# Minibinder design against an Immunity protein 63 domain-containing protein

The target is an Immunity protein 63 domain-containing protein from Gammaproteobacteria.

Target sequence: MTPTRNVKLIEIKDLDNLPQGVEYLVTTEDKLNYPGRYCSFYKQGSFLTIVKHSKVKFKDEPEYISLRQFDAPLEVLPWFVDKFDFFLKLPSEGGLPAGKIATDKELVGGEFILLIRAMDAGNARREGGYCIENLSGYKYERARNGKQSILISDSYMFHGGFLDTWKMLAKKYENGTL

Starting binder: MVTAEEVIAVRNKFRKEAEKIDPIYVYTNFYKRTYEADVASGRKLTEEDLISIMEEILEEARQ

The two are predicted to dock like this:
């Protein structure tokens, strides 16, 4: 049975007019390969909210902002830092078993979360990346079996400062200043 | 700065060997070390630098 979220979170639909109860933390940009593609980090009570966003302009259509939201308990911050290392170790050194591409799902702050190594992060260059999945997540208008995910390419993770930003937020969480 | 195309071009030169051993370990370490070295070095990494990084990782994985 897939658990469902028992906390109603706010969907951010306008980056310039944040709802009450949503605190802006920081924004990162995938500047190396995709200038203008951002991840903005927010806090809602005991939850982290990430909105992946970019401006989209098609020929003969008005410009709009594409938004994709990921929510998870704030505990995901140190959790991800810990689990990230599994993909860097041989199985004999405590890494994932051969042939596995994901961590086991784990209860993190009351929600089931796992980390997946993506062999193609959805870019035209077929770069690898990381996908965090929240199996307990729910988007009010875009629910897919109660699941939310966010996919970050390796260049964004390691060169674009996404990992450093995540680690900074994790440190603030652990220090009680988030 | 290196581009994703340059990094993937080198990755592909070693695809057969990486997939024979452990592609998750090999590619994940390759991307991490390459992009972090590119940030830290103050110069653009060459194809020779990328091949050297990959060969070191493959040697580790054969242990």
């Amino acid at each position: 049975m897939t658990p469902t979220r028992n906390v109603k979170l706010i969907e951010i639909k306008d980056l310039d007019n944040l709802p009450q109860g949503v605190e802006y933390l920081v924004t990162t940009e995938d500047k190396l390969n995709y200038p203008g593609r951002y991840c903005s980090f927010y806090k809602q009570g005991s939850f982290l909210t990430i909105v992946k966003h970019s401006k989209v302009k098609f020929k003969d259509e008005p410009e709009y902002i594409s938004l994709r939201q990921f929510d998870a308990p704030l505990e995901v911050l140190p959790w991800f830092v810990d689990k990230f290392d599994f993909f860097l170790k041989l199985p004999s050194e405590g890494g994932l078993p051969a042939g596995k591409i994901a961590t086991d799902k784990e209860l993190v702050g009351g929600e089931f979360i796992l980390l997946i190594r993506a062999m193609d992060a959805g870019n035209a260059r077929r770069e690898g990346g990381y996908c965090i999945e929240n199996l307990s997540g729910y988007k009010y208008e875009r629910a897919r079996n109660g699941k939310q995910s966010i996919l970050i390419s390796d260049s964004y993770m390691f060169h674009g400062g996404f990992l450093d930003t995540w680690k900074m937020l994790a440190k603030k969480y652990e220090n009680g200043t988030l | 700065m290196v581009t994703a195309e340059e990094v993937i071009a080198v990755r592909n030169k070693f695809r057969k060997e990486a997939e024979k051993i452990d592609p998750i370990y090999v590619y994940t370490n390759f991307y991490k070390r390459t992009y972090e070295a590119d940030v830290a070095s103050g110069r653009k990494l060459t194809e020779e630098d990328l091949i050297s990084i990959m060969e070191e990782i493959l040697e580790e994985a054969r242990q």

All structures and outcomes here are computed predictions, not laboratory measurements.

## Helix 2 and its neighbours

With T28→E/V39→L, predicted binding drops sharply. In the starting design, binder T28 rests against target F87 and L88 and hydrogen-bonds to target R117, while binder V39 meets target H159. The mutant cannot be placed reliably. Burying a charge beside hydrophobic residues may be costly, though neither change is tested alone.

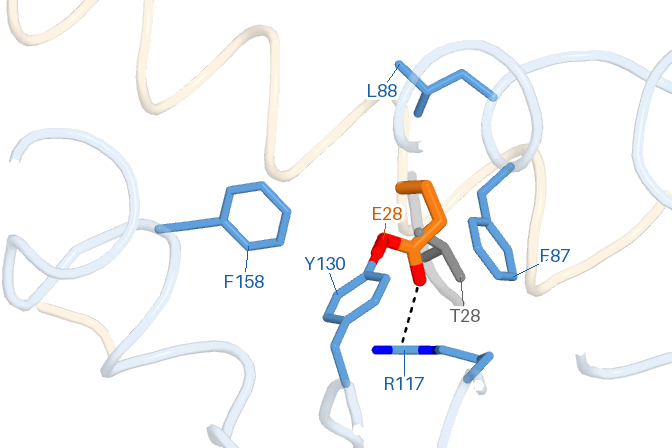
T28→E beside target F87, L88 and R117, with the old side chain gray, the new one orange and target residues blue. Each close-up shows one of several predicted models, with close polar atoms joined by dashes; the text goes by what most predictions agree on, which may be fewer bonds.

The I8→Y/Y31→T/Y35→N/D38→H mutant is expected to bind far less avidly than the starting design. The original residues cover target R125, E127, D154, S155, F158 and H159, with binder Y35 and D38 supplying hydrogen bonds. No dependable binding mode emerges, perhaps partly because both tyrosine rings leave helix 2 together.

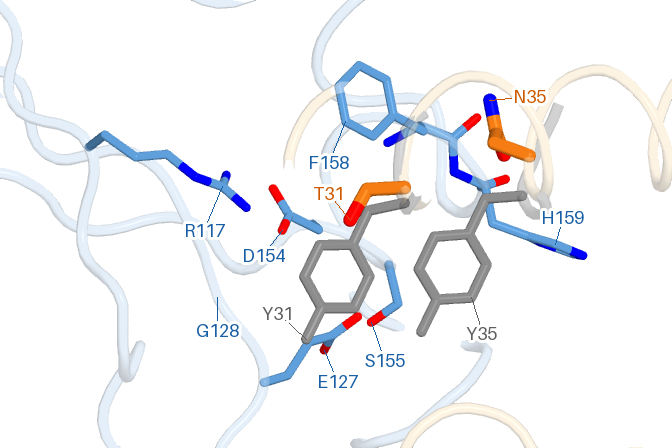
Y35→N/Y31→T laid onto the earlier design's pose, near target E127, D154, F158 and H159.

Following D22→N/Y35→K, the binder is predicted to bind more tightly, making this the best design so far. Binder K35 trades the tyrosine's contacts around target E127 and F158 for a salt bridge to target D164. In the binder loop, D22 only grazes target P91, whereas N22 lies against target A98. The whole binder shifts, bringing its A4 and V7 onto target H159, so the gain may extend beyond the new charge pair.

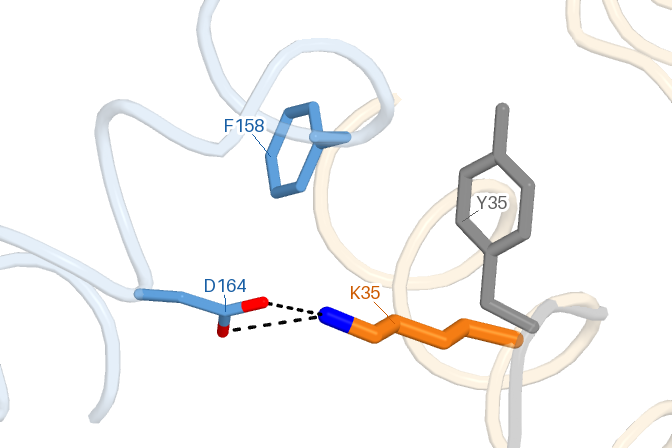
Y35→K near target F158 and D164, with the old binder laid onto the new pose.

## Contacts along helices 1 and 2

Mutant A4→E/E5→R/P23→A/E60→G shows a large loss in predicted affinity. Beforehand, binder A4 touches target H159, binder P23 touches target M119, and binder E5 pairs with target R125. The mutant's placement is uncertain, but turning that salt bridge into a meeting of positive charges plausibly contributes.

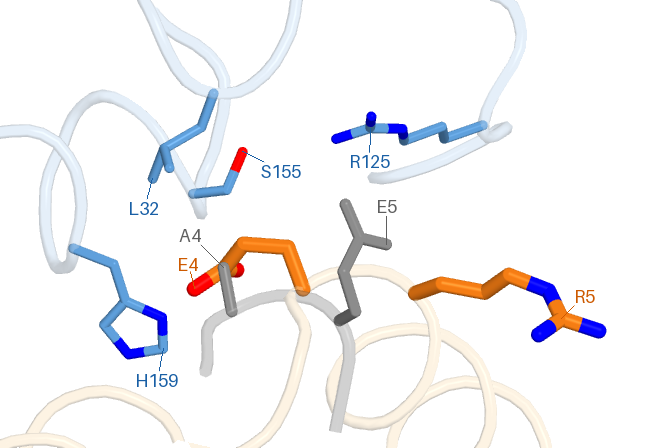
A4→E/E5→R near target R125, S155 and H159.

With R15→Q/I24→W, computed binding goes down. Binder Q15 removes a positive charge near target R126. Binder I24 sits among target F87, I101 and R117; tryptophan reaches further, to target L115 and Y130, and hydrogen-bonds to the target K100 backbone. Meanwhile, binder R11 loses its hydrogen bond to target R126. The added contacts do not explain the decline, though the ring may be too bulky.

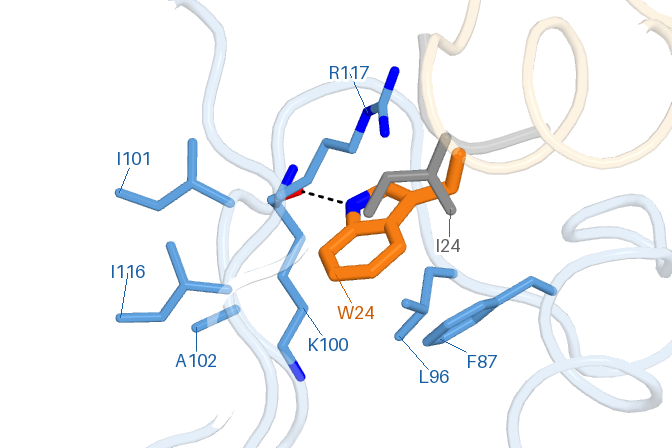
I24→W among target F87, L96, K100, I101 and R117.

The Y31→P/A61→V mutant is predicted to bind much less avidly than the best design so far. Binder Y31 lies against target D154, F158 and H159, while binder A61 hardly reaches target L90. The mutant finds no convincing fit. Proline removes the ring and, lacking a backbone NH, probably disturbs helix 2.

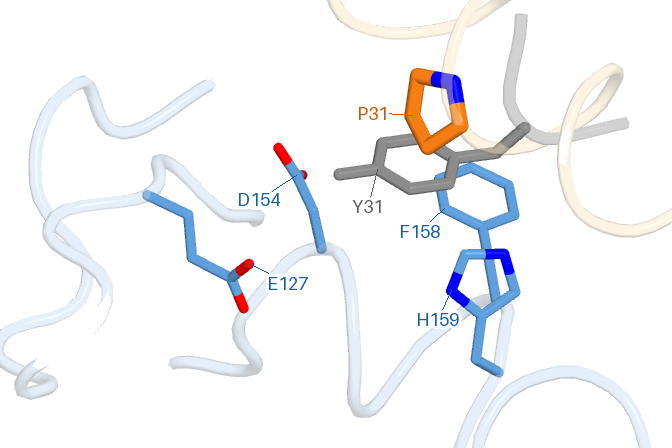
Y31→P beside target D154, F158 and H159.

Following E19→L/I24→V, modelled binding tightens, and both changes are carried forward. Binder V24 keeps the isoleucine's contacts with target F87, I101 and R117 and adds target L96. Binder position 19 loses its charge but only brushes target M119 either way. A compact hydrophobic residue may suit position 24, although the two contributions cannot be separated.

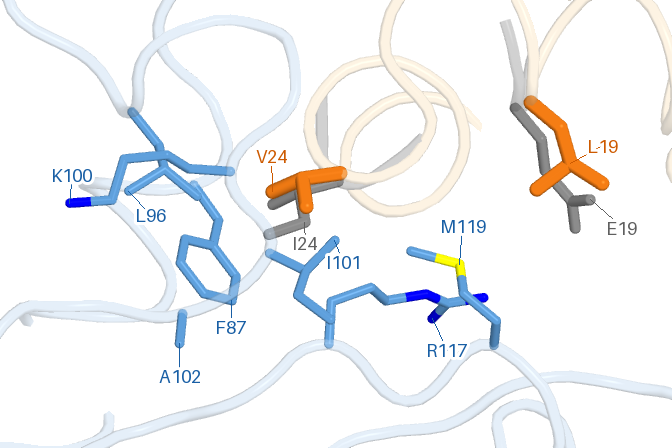
I24→V/E19→L with target F87, L96, I101, R117 and M119.

## Around target L88, R117 and F158

For Y25→I/A61→D, the prediction is a large loss in affinity. Binder Y25 lies along target L88, K89 and L90, with binder A61 at the fringe of L90. The mutant has no trustworthy placement. A branched aliphatic side chain may cover this stretch less well than a flat ring.

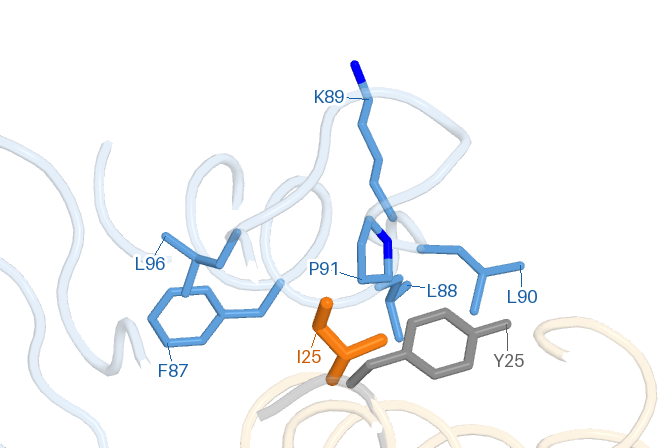
Y25→I beside target L88, K89 and L90.

With A4→Y/I21→R/P23→V/Y27→F, predicted binding falls steeply. Binder Y4 keeps target H159, adds target R125 and S155, and hydrogen-bonds to target E127. However, binder V7 leaves target H159, binder R11 loses target E127 and D154, and binder V23 meets target M119 more loosely than proline does. Binder F27 stays on target R117. The bulky Y4 may gain its contacts at its neighbours' expense.

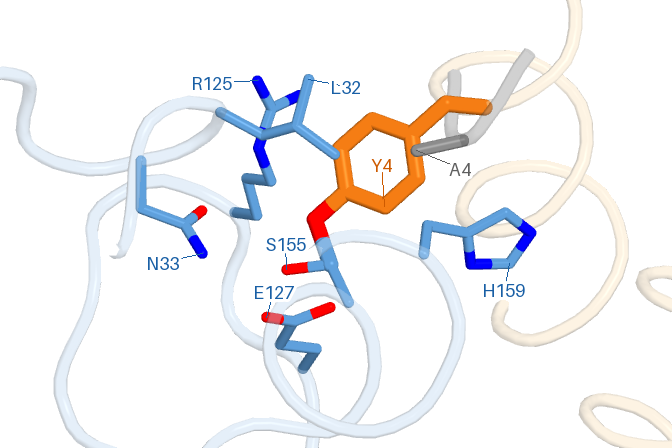
A4→Y near target R125, E127, S155 and H159.

The Y25→L/N29→S/K35→E/E60→M mutant is expected to bind far more weakly than the best design so far. Binder L25 loses target K89, and binder S29 lacks the asparagine's hydrogen bond to the target L88 backbone. Binder E35 faces target D164 with a like charge in place of a salt bridge. These losses apparently outweigh the closer contact of binder M60 with target L90.

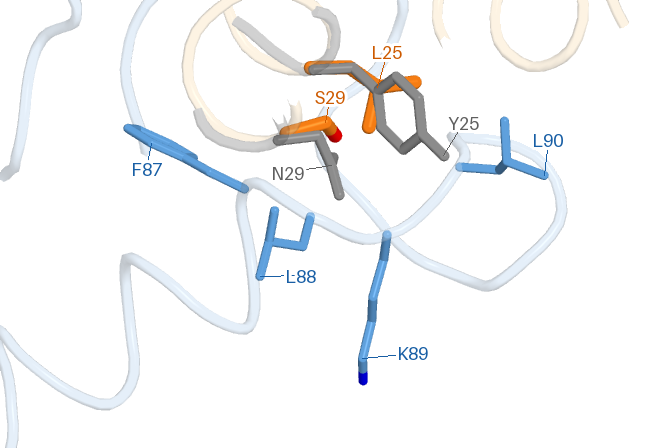
Y25→L/N29→S beside target L88, K89 and L90.

Following V7→I/R11→A/Y27→F/K32→Y, the binder is predicted to hold the target more tightly and becomes the best design so far. Where binder K32 meets only target L88, Y32 also reaches target F84, F158 and L163 and hydrogen-bonds to target K167. Tyrosine seems well matched to this hydrophobic patch with a polar rim, though its effect is not isolated. Binder I7 and F27 keep their predecessors' partners. Binder A11 gives up the arginine's contacts, including a salt bridge to target D154, but also removes a positive charge near target R117. Binder R15 now hydrogen-bonds to the backbone of target M119 and R126.

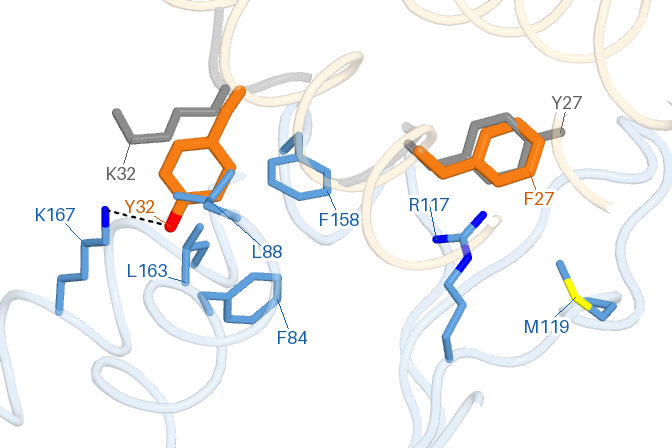
K32→Y/Y27→F with target F84, L88, R117, F158, L163 and K167.

Mutant E5→L/V24→T/Y25→L/F27→G gives a large loss in computed affinity. Binder L5 touches target L32 but forfeits the salt bridge to target R125. The more polar binder T24 loses target I101, and binder G27 scarcely reaches target R117; glycine may also loosen the helix. Binder L25 keeps the tyrosine's partners here, so its role is unclear.

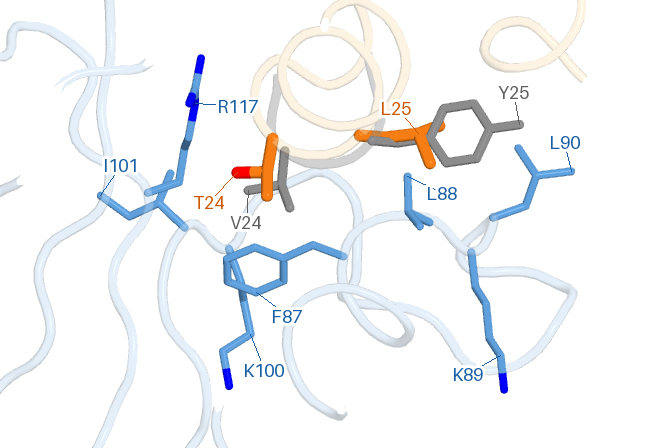
V24→T/Y25→L near target F87, L88, L90 and I101.

## Around target E127 and H159, and the periphery

With I8→V/R43→G, predicted binding stays about level, and the changes are not kept. Binder V8 reaches target R125 and E127 just as isoleucine does, and binder position 43 has no lasting contact either way. A new contact between binder A4 and target L32 brings no evident benefit.

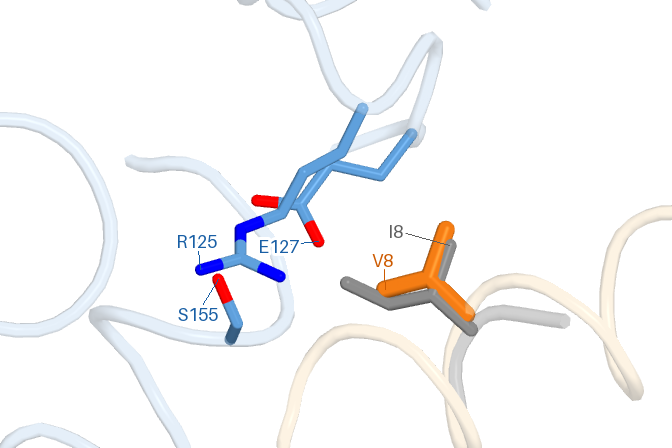
I8→V beside target R125, E127 and S155.

The M1→G/A4→I mutant is expected to bind much as the best design so far does, and is set aside. Binder position 1 stays free of steady contacts. Binder I4 adds target S155 to the alanine's contact with target H159, which binder K35 now also touches. There seems to be room for isoleucine, but little reward.

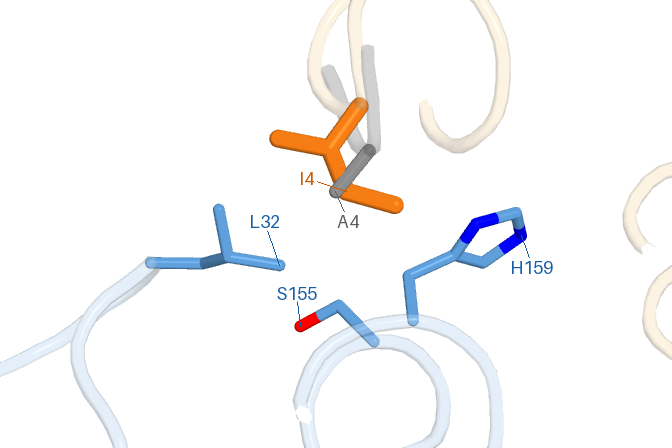
A4→I near target L32, S155 and H159.

Following D38→M/R43→G, modelled binding is about as tight as before, so the best design so far stands. Neither binder position engages the target consistently before or after, which probably explains the indifference.

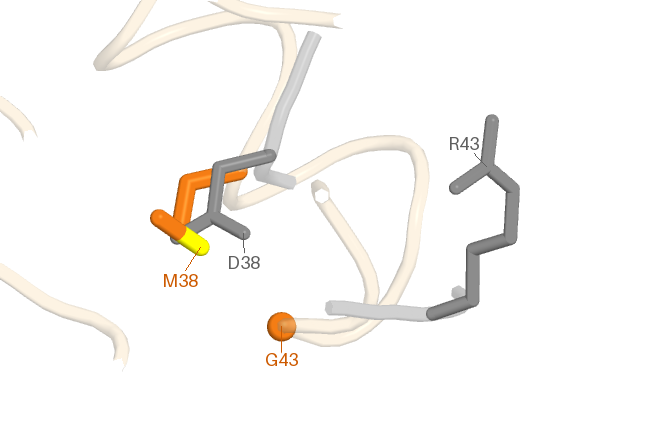
D38→M/R43→G, with no target residue near enough to draw.

Mutant L19→M/Y31→R shows essentially no change in predicted affinity and is not adopted. Binder M19 rests on target M119 as leucine does. Binder R31 preserves the tyrosine's contacts with target D154 and F158, adding a salt bridge to target E127 and a hydrogen bond to target H159. The cost of stripping water from arginine may offset these additions.

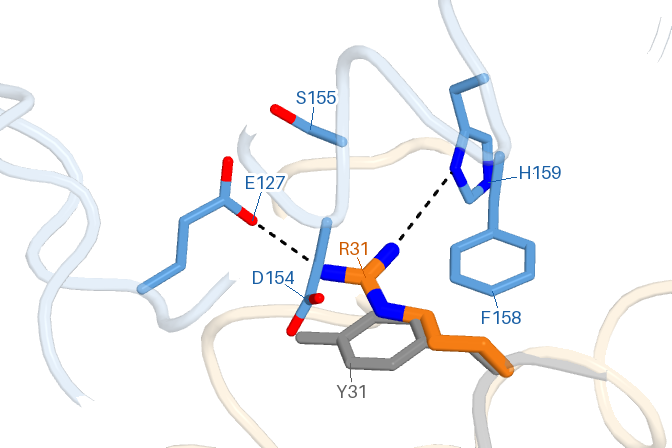
Y31→R among target E127, D154, F158 and H159.

## The whole interface

The best design overall carries V7→I/R11→A/E19→L/D22→N/I24→V/Y27→F/K32→Y/Y35→K. It is predicted to bind far better than the starting design, and its interface is modelled with confidence.

Final binder: MVTAEEIIAVANKFRKEALKINPVYVFTNFYYRTKEADVASGRKLTEEDLISIMEEILEEARQ

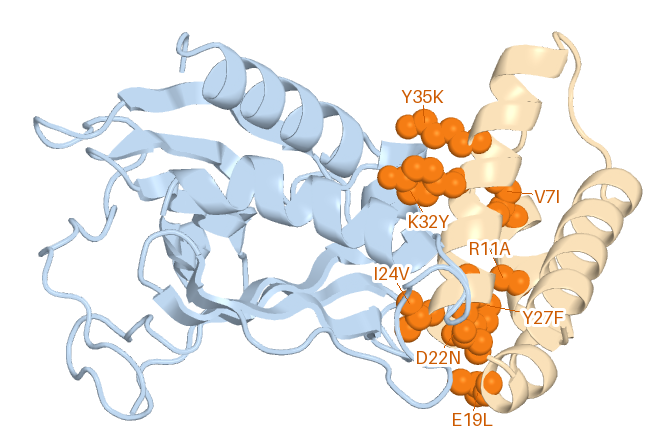
The final complex, with the target pale blue, the binder pale orange and side chains that differ from the start as orange spheres.

The predictions favor an interface carried by binder helix 2, though grouped changes make each preference an inference. They point to compact, hydrophobic V24 against target F87, L96 and I101, and to aromatic binder residues at 25 and 27, against target L88–L90 and R117 respectively. Binder T28 and N29 supply small, neutral hydrogen-bonding groups beside target L88. Further along, they favor binder Y32 on the target F84/L88/F158/L163 patch and a positive binder K35 opposite target D164. Binder position 31 accepts tyrosine or arginine, both long enough to reach target D154 and F158.

On helix 1, the favored design keeps an acidic E5 facing target R125, aliphatic residues at 4, 7, 8 and 19, and R15 bonded to the target backbone. The predictions argue against charge reversals at binder positions 5 and 35, an acid at 28, proline or glycine in the middle of helix 2, and large rings at 4 or 24, even when those rings touch more of the target.